# Mutations at a nanobody interface on a phosphotransferase from Caldanaerobius

## The surface under the binder

The nanobody covers a patch of helix and neighbouring loop on phosphoenolpyruvate--glycerone phosphotransferase from Caldanaerobius; the chain modelled may be one domain of it. The patch mixes small residues, exposed methionines and valines, a few polar side chains and some acids. Every structure here, and every gain, loss or lack of change in binding, is computed, not measured.

Target sequence: MVNIVLVSHSKKMAEGLQDLLYDMVKDSVRVVAVGGLEGDSLGTDAGRILNAIEEVYTDDGVVVITDLGSAVVSAQMAINMIEDEKKRNNVRIADCPFLEGAVAAVLEASIRGKIEDVLNAAQQARDYGKIV

Starting nanobody: EVQLVESGGGQVETGGSLRLSCQASGSIFSRLGLAWFRQRPGKEREFVATIDSDNGVTTYGSSVKGRFTISRDNAKSTVYLQMNSLKPEDTAVYYCYAAGVTFQSWGQGTQVTVSS

Here is the predicted structure of the unmutated complex.
Amino acid sequence: MVNIVLVSHSKKMAEGLQDLLYDMVKDSVRVVAVGGLEGDSLGTDAGRILNAIEEVYTDDGVVVITDLGSAVVSAQMAINMIEDEKKRNNVRIADCPFLEGAVAAVLEASIRGKIEDVLNAAQQARDYGKIV
Amino acid sequence: EVQLVESGGGQVETGGSLRLSCQASGSIFSRLGLAWFRQRPGKEREFVATIDSDNGVTTYGSSVKGRFTISRDNAKSTVYLQMNSLKPEDTAVYYCYAAGVTFQSWGQGTQVTVSS
Repeated sequence: MVNIVLVSHSKKMAEGLQDLLYDMVKDSVRVVAVGGLEGDSLGTDAGRILNAIEEVYTDDGVVVITDLGSAVVSAQMAINMIEDEKKRNNVRIADCPFLEGAVAAVLEASIRGKIEDVLNAAQQARDYGKIV
Repeated sequence: EVQLVESGGGQVETGGSLRLSCQASGSIFSRLGLAWFRQRPGKEREFVATIDSDNGVTTYGSSVKGRFTISRDNAKSTVYLQMNSLKPEDTAVYYCYAAGVTFQSWGQGTQVTVSS
């Protein structure tokens, strides 16, 4: 099962999205929220992102979804902190909107999509508007 | 893209200190995530230290925490690694690493040798 790590500068934002995704897929996909610094301070921490990745890692892979572009830098750093090359290559950042991409990602993962399918689903969310 | 050039490596005795420097070329230095990694003989590359571009938060590998300090000087486009209380186990090639939103860059590495 591909699992999801949510990275936000705001802990509350990541946890709020985690709650929404849990309502949609329950325990069928593990979703871990990471964000903020010590206390309620805003920011990202590559060490905390690494811990979240390790918590949910399986050989099916992990998809990381971030709020702002600067969180991508912290997520990329965390991935490079992984010593095992096979594991490091099996953790991927999706280039997608935070909320819409995460919804698409967990839905695809919940039907046992492979990591490339999950990434593609998340990235396709860039094209969806809310007003039809 | 950025080019990264490390310096400051060399030989030092157990308990000694060294300061590594990594100078980056390019106008976006202040927006980069910066880190040091090392590769010990016969081992895979391992994380040493990082300093965040946005908030300055530092993170250290467990084997170096308390002994090594990462810092940056945006005016000089330089990241440093102060290595104190060096041990033979710290012998490695040390690599500077930079990450932006769309790219990663590695330096060529600098050798640090800690003698017993």

The target's helical residues include Ala46, Gly69, Ser70, Val73, Ser74, Gln76, Met77, Asn80 and Met81; its loops contribute His9, Leu37, Gly43, Thr44, Asp45 and Glu83. In the starting design, binder Asp52 and Asp54 hydrogen-bond to target Ser74 and Ser70. Binder Asn55 and Val57 rest on Leu37, while Tyr97 and Gln104 in CDR3 both hydrogen-bond to Asn80. Framework residues Phe37 and Phe47 cover Asn80 and Met81, and binder Glu46 sits near Glu83, a like charge.

## Trial 1: G33N and L34G

Both mutations fall in CDR1. In the starting design, binder Gly33 lightly contacts target Val73 and Met77, and Leu34 just reaches Met77. Computed binding goes down, and the starting design is kept. Neither new residue settles into a reliable position. One likely factor is that G33N puts a polar side chain, and L34G removes a nonpolar one, beside nonpolar target residues.

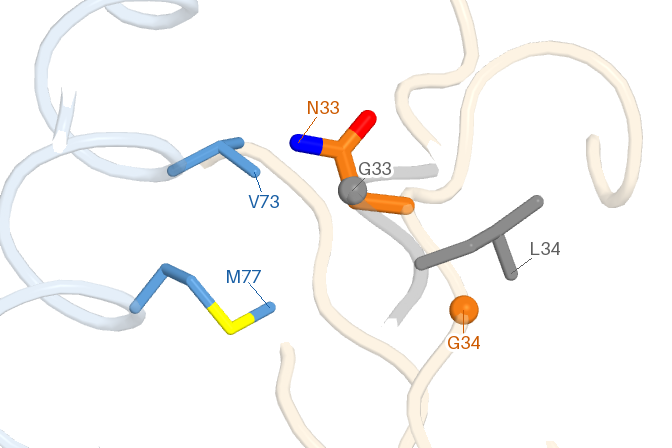
Close-up of G33N and L34G near target Val73 and Met77, with the old side chains gray, the new ones orange and the target blue. These views use one predicted model apiece and draw its polar contacts as dashes; the description keeps to bonds found in a majority of the models.

## Trial 2: T59D and A99W

Binder Thr59, in CDR2, lies at the edge of target Asp45, Gly47 and Met81. Ala99, in CDR3, makes slight contact with Val73. The pair is disfavored by the calculation, so neither mutation is carried forward. The model places neither new side chain with confidence. T59D may suffer from bringing a negative charge towards target Asp45; the effect of A99W cannot be separated.

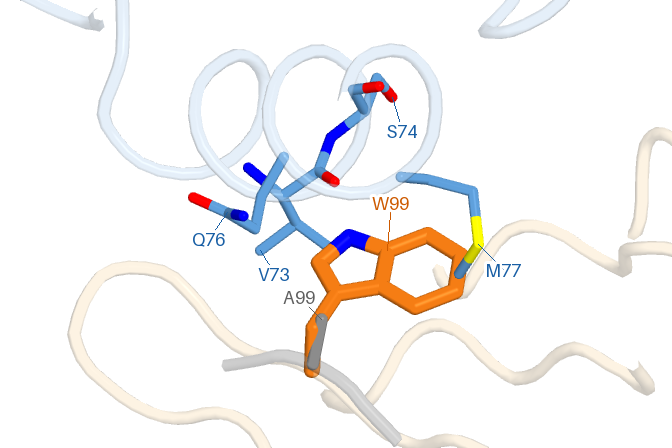
A99W laid onto the earlier design's pose, with target Val73, Ser74, Gln76 and Met77.

## Trial 3: D52S and Y97T

Binder Asp52 hydrogen-bonds to target Ser74. Tyr97 lies against Met77 and Asn80 and also hydrogen-bonds to Asn80. Changing both is predicted to weaken binding, and the starting design stays in place. No dependable contacts emerge for Ser52 or Thr97. Both replacements are shorter than the originals, which probably makes the old contacts harder to keep.

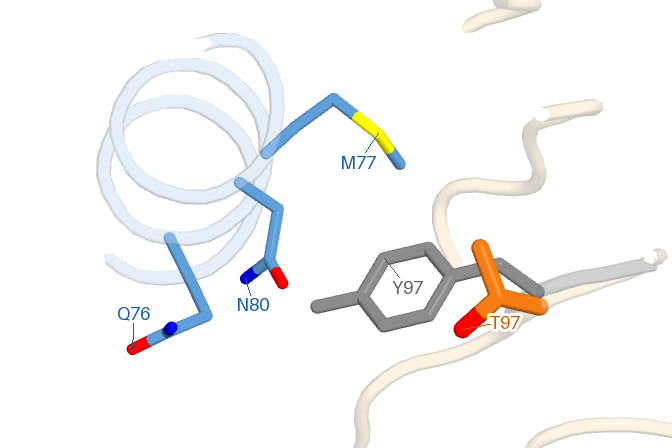
Y97T laid onto the earlier design's pose, with target Gln76, Met77 and Asn80.

## Trial 4: N55R and Q104G

Binder Asn55 covers target Leu37 and hydrogen-bonds to the backbone of Thr44. Gln104 lies on Gln76 and hydrogen-bonds to Asn80. Together the mutations are expected to hurt, and both are dropped. The position of Arg55 is uncertain, as is that of Gly104. Glycine has no side chain with which to replace glutamine's contacts, a plausible part of the loss.

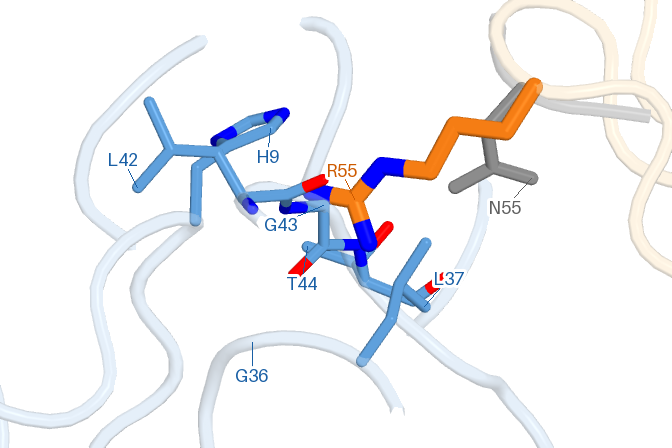
N55R laid onto the earlier design's pose, with target His9, Gly36, Leu37, Leu42, Gly43 and Thr44.

## Trial 5: I28D and A99V

Binder Ile28, in CDR1, has no stable contact with the target, and Ala99 only grazes Val73. With both mutations, computed binding goes up, and the pair joins the best design so far. Asp28 still has no lasting target contact, but Val99 now rests on target Val73, Gln76 and Met77. The added nonpolar surface at position 99 probably helps, though I28D was not tested apart from it.

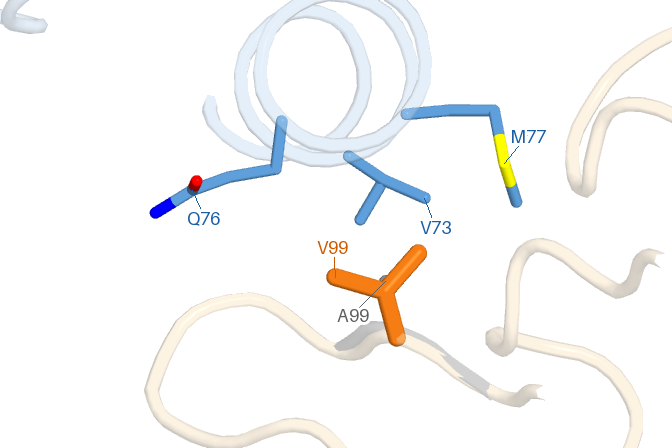
Close-up of A99V with target Val73, Gln76 and Met77.

## Trial 6: D52E and Y97Q

These are the two positions of trial 3, with different replacements. In the best design so far, binder Asp52 lies loosely near target Thr44, Asp45, Ala46 and Ser74, while Tyr97 contacts Met77 and Asn80 and hydrogen-bonds to Asn80. The new pair is strongly favored by the calculation and is carried forward. Glu52 hydrogen-bonds to Ser74 and to the backbone of Ala46, despite a like charge nearby at Asp45. Gln97 keeps the hydrogen bond to Asn80. Elsewhere, binder Gln104 gains contact with Gln76, while Ala35 loses Met77. Glutamate's extra length over aspartate may explain its firmer hold.

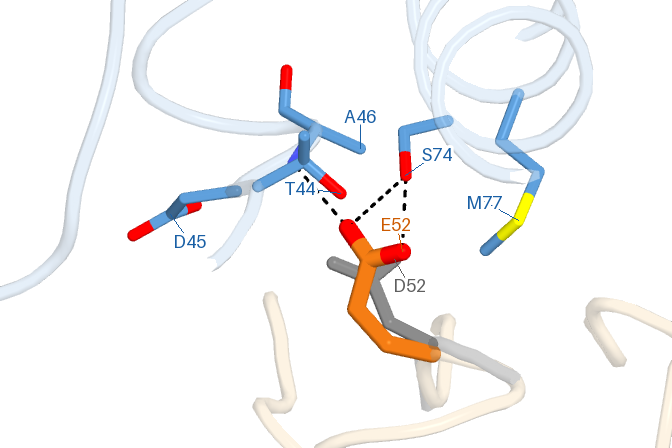
Close-up of D52E with target Thr44, Asp45, Ala46, Ser74 and Met77.

## Trial 7: S53P and V101K

Binder Ser53 has no settled partner on the target; Val101 lies on Gly69. The two mutations are predicted to strengthen binding, and the best design so far takes up both. Pro53 now rests on target Val73, and Lys101 retains the contact with Gly69. A new nonpolar contact at position 53 is a reasonable explanation, but the share owed to Lys101 is unknown.

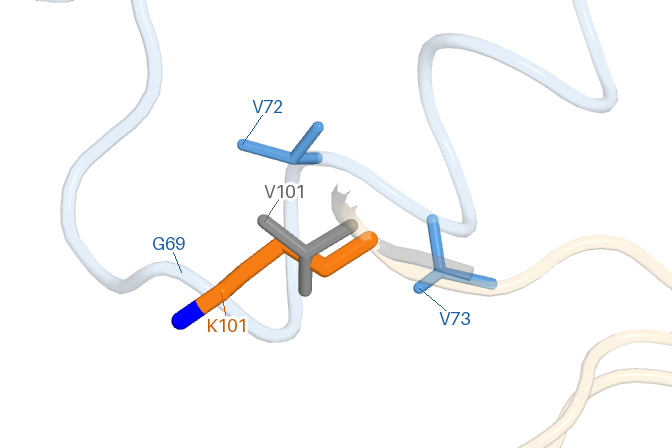
Close-up of V101K with target Gly69, Val72 and Val73.

## Trial 8: T50Y and E52R

Binder Thr50 sits against target Met77 and Met81. Glu52 makes its hydrogen bonds to Ser74 and the Ala46 backbone, close to Asp45. This pair is expected to hurt badly and is not kept. Neither Tyr50 nor Arg52 finds a trustworthy placement. An arginine might seem suited to nearby Asp45, but the swap gives up the carboxylate of Glu52, and T50Y adds considerable bulk. The trial cannot divide the blame.

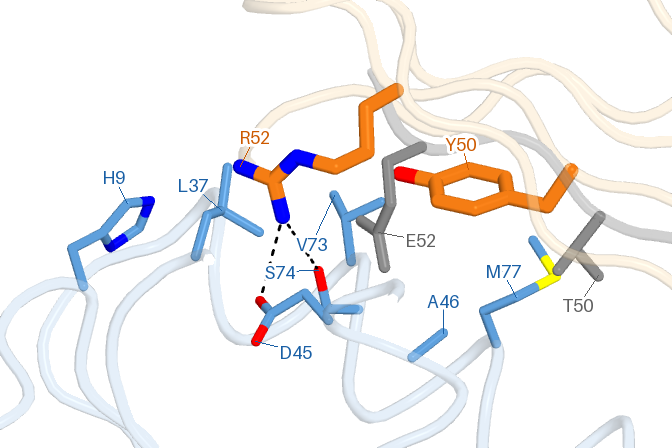
Close-up of E52R and T50Y with target His9, Leu37, Asp45, Ala46, Val73, Ser74 and Met77.

## Trial 9: I51P and E52L

Binder Ile51 touches target Met77 only lightly, while Glu52 has the same partners as in trial 8. Computed binding falls sharply, leaving the best design so far unchanged. The model is unsure where Pro51 and Leu52 go. Leucine's side chain cannot form hydrogen bonds, which probably contributes; I51P may add a cost of its own.

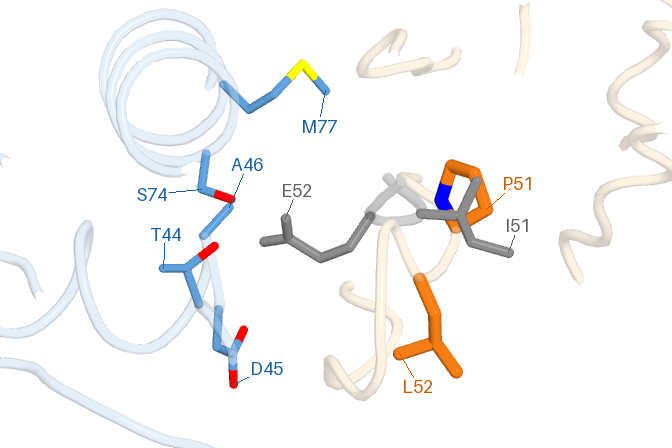
Close-up of E52L and I51P with target Thr44, Asp45, Ala46, Ser74 and Met77.

## Trial 10: R31I and G56D

Binder Arg31, in CDR1, brushes target Val73, and Gly56, in CDR2, has no stable target contact. The calculation favors the double mutant, and both mutations enter the best design so far. Yet the picture at the interface hardly moves: Ile31 also just brushes Val73, and Asp56 has no steady partner. The contacts do not explain the gain.

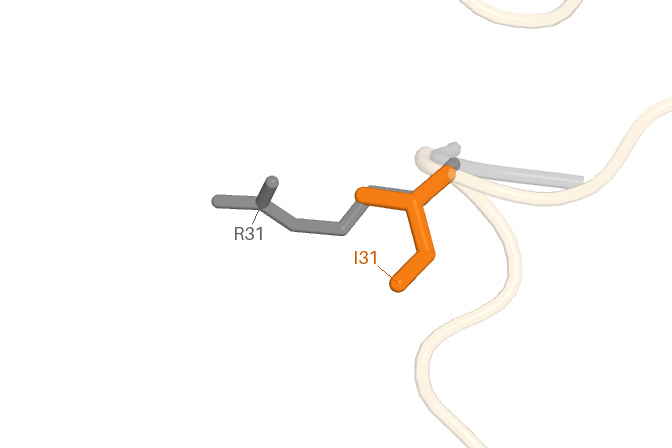
Close-up of R31I, with no target residue near enough to be drawn.

## Trial 11: V57Y and T59L

Binder Val57 lies against target Leu37 and Asp45, and Thr59 against Met81. Mutating both is predicted to weaken binding severely, so Val57 and Thr59 remain. Tyr57 nevertheless hydrogen-bonds to Asp45 and rests on it, though contact with Leu37 is gone; Leu59 still covers Met81. Binder Glu46 also moves out of range of the like-charged Glu83. These changes do not readily account for so large a drop.

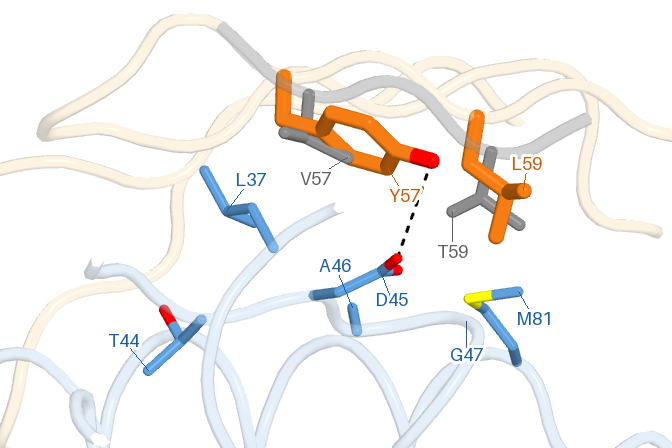
Close-up of V57Y and T59L with target Leu37, Thr44, Asp45, Ala46, Gly47 and Met81.

## Trial 12: E52Y and D54N

Binder Glu52 hydrogen-bonds to target Ser74 and the Ala46 backbone, whereas Asp54 has only marginal contact with His9 and Ser70. The pair is strongly disfavored by the calculation and is set aside. No firm position appears for Tyr52 or Asn54. Like Arg52 and Leu52 before it, Tyr52 lacks a carboxylate, a likely common thread, although each was tested with a second mutation.

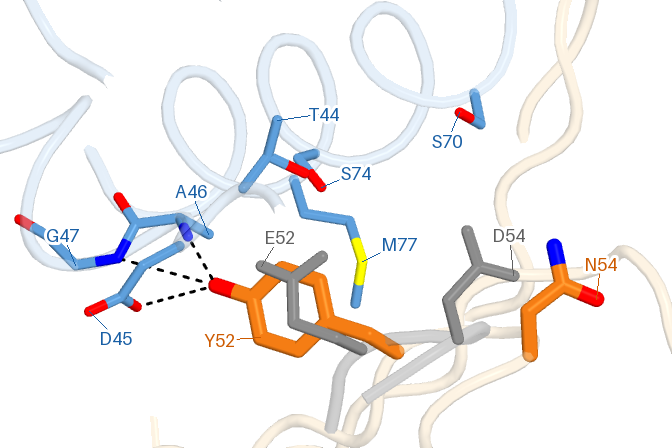
Close-up of E52Y and D54N with target Thr44, Asp45, Ala46, Gly47, Ser70, Ser74 and Met77.

## Trial 13: T50A and I51V

Binder Thr50 rests on target Met77, which Ile51 also touches lightly. Computed binding stays about level, and the best design so far is retained. Ala50 has slight contact with Met77 and Met81, and Val51 keeps its faint touch on Met77. Both mutations trim the side chain only modestly, which may be why little changes.

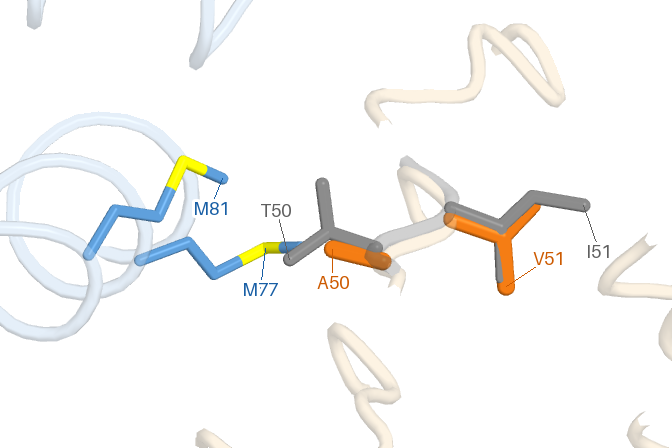
Close-up of T50A and I51V with target Met77 and Met81.

## Trial 14: I51L and G100I

Binder Ile51 and Gly100 each make a glancing contact, with target Met77 and Val73 respectively. The two mutations are expected to hurt and are not adopted. Leu51 and Ile100 keep those slight contacts, but the surroundings suffer: binder Gln97 loses its hydrogen bond to Asn80, Lys101 leaves Gly69 and Gln104 leaves Gln76. Bulk added at position 100 may disturb CDR3, though I51L could also contribute.

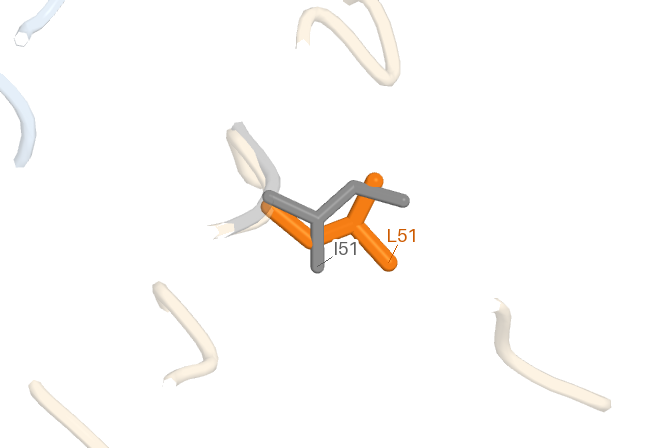
Close-up of I51L, with no target residue near enough to be drawn.

## Trial 15: N55V and V57Y

Binder Asn55 covers target Leu37 and hydrogen-bonds to the Thr44 backbone; Val57 touches Leu37 and Asp45. Computed binding goes down, and neither mutation is kept. Val55 still covers Leu37 but no longer bonds to Thr44, while Tyr57 keeps both of its neighbours and adds a hydrogen bond to Asp45. Valine's nonpolar side chain cannot replace the lost hydrogen bond, a probable part of the cost.

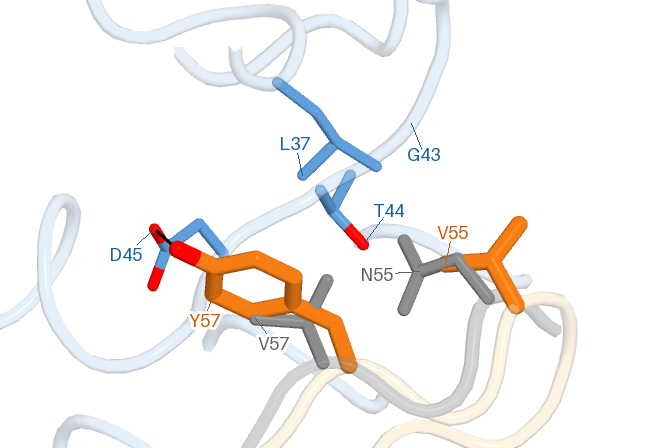
Close-up of V57Y and N55V with target Leu37, Gly43, Thr44 and Asp45.

## The best design overall

The best design is the one reached in trial 10. It carries I28D, R31I, D52E, S53P, G56D, Y97Q, A99V and V101K, and is predicted to bind far better than the starting nanobody.

Final sequence: EVQLVESGGGQVETGGSLRLSCQASGSDFSILGLAWFRQRPGKEREFVATIEPDNDVTTYGSSVKGRFTISRDNAKSTVYLQMNSLKPEDTAVYYCQAVGKTFQSWGQGTQVTVSS

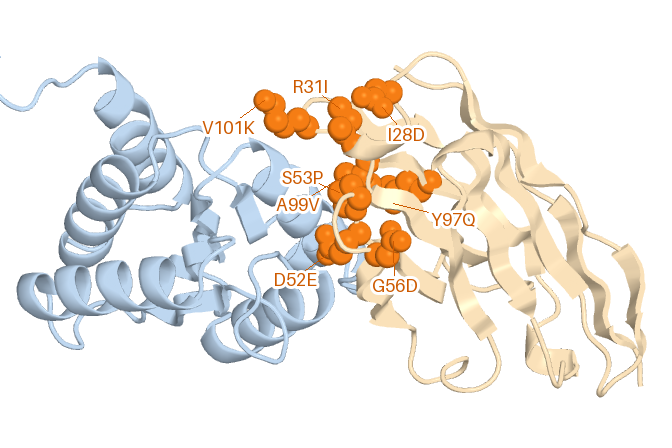
The whole final complex, target pale blue and binder pale orange, with side chains that differ from the start as orange spheres.

## What this target wants from a binder

The predictions favor an acid at binder position 52, with glutamate the best found: it hydrogen-bonds to target Ser74 and the Ala46 backbone. Serine, arginine, leucine and tyrosine all appear in losing pairs. Near target Asn80, polar side chains suit positions 97 and 104. Glutamine at 97 does well beside D52E, and Gln104 is best left alone, since its one replacement, glycine, came in a losing pair.

Against target Val73 and Met77, a mid-sized nonpolar residue is favored at position 99: valine is in a winning pair, tryptophan in a losing one. Proline at 53 adds contact with Val73, and lysine is accepted at 101 beside Gly69. Position 50 tolerates alanine, but tyrosine there accompanied a large loss.

Along the loop side, the predictions favor keeping Asn55, which pairs contact on Leu37 with a hydrogen bond to Thr44, and keeping Val57 and Thr59. Tyrosine at 57 loses in both its trials despite a new hydrogen bond to Asp45, a reminder that one more contact need not mean better predicted binding. I28D, R31I and G56D belong to winning pairs without clear contacts to explain them. Because every trial changed two residues, these preferences are leads for single-mutation tests, not settled rules.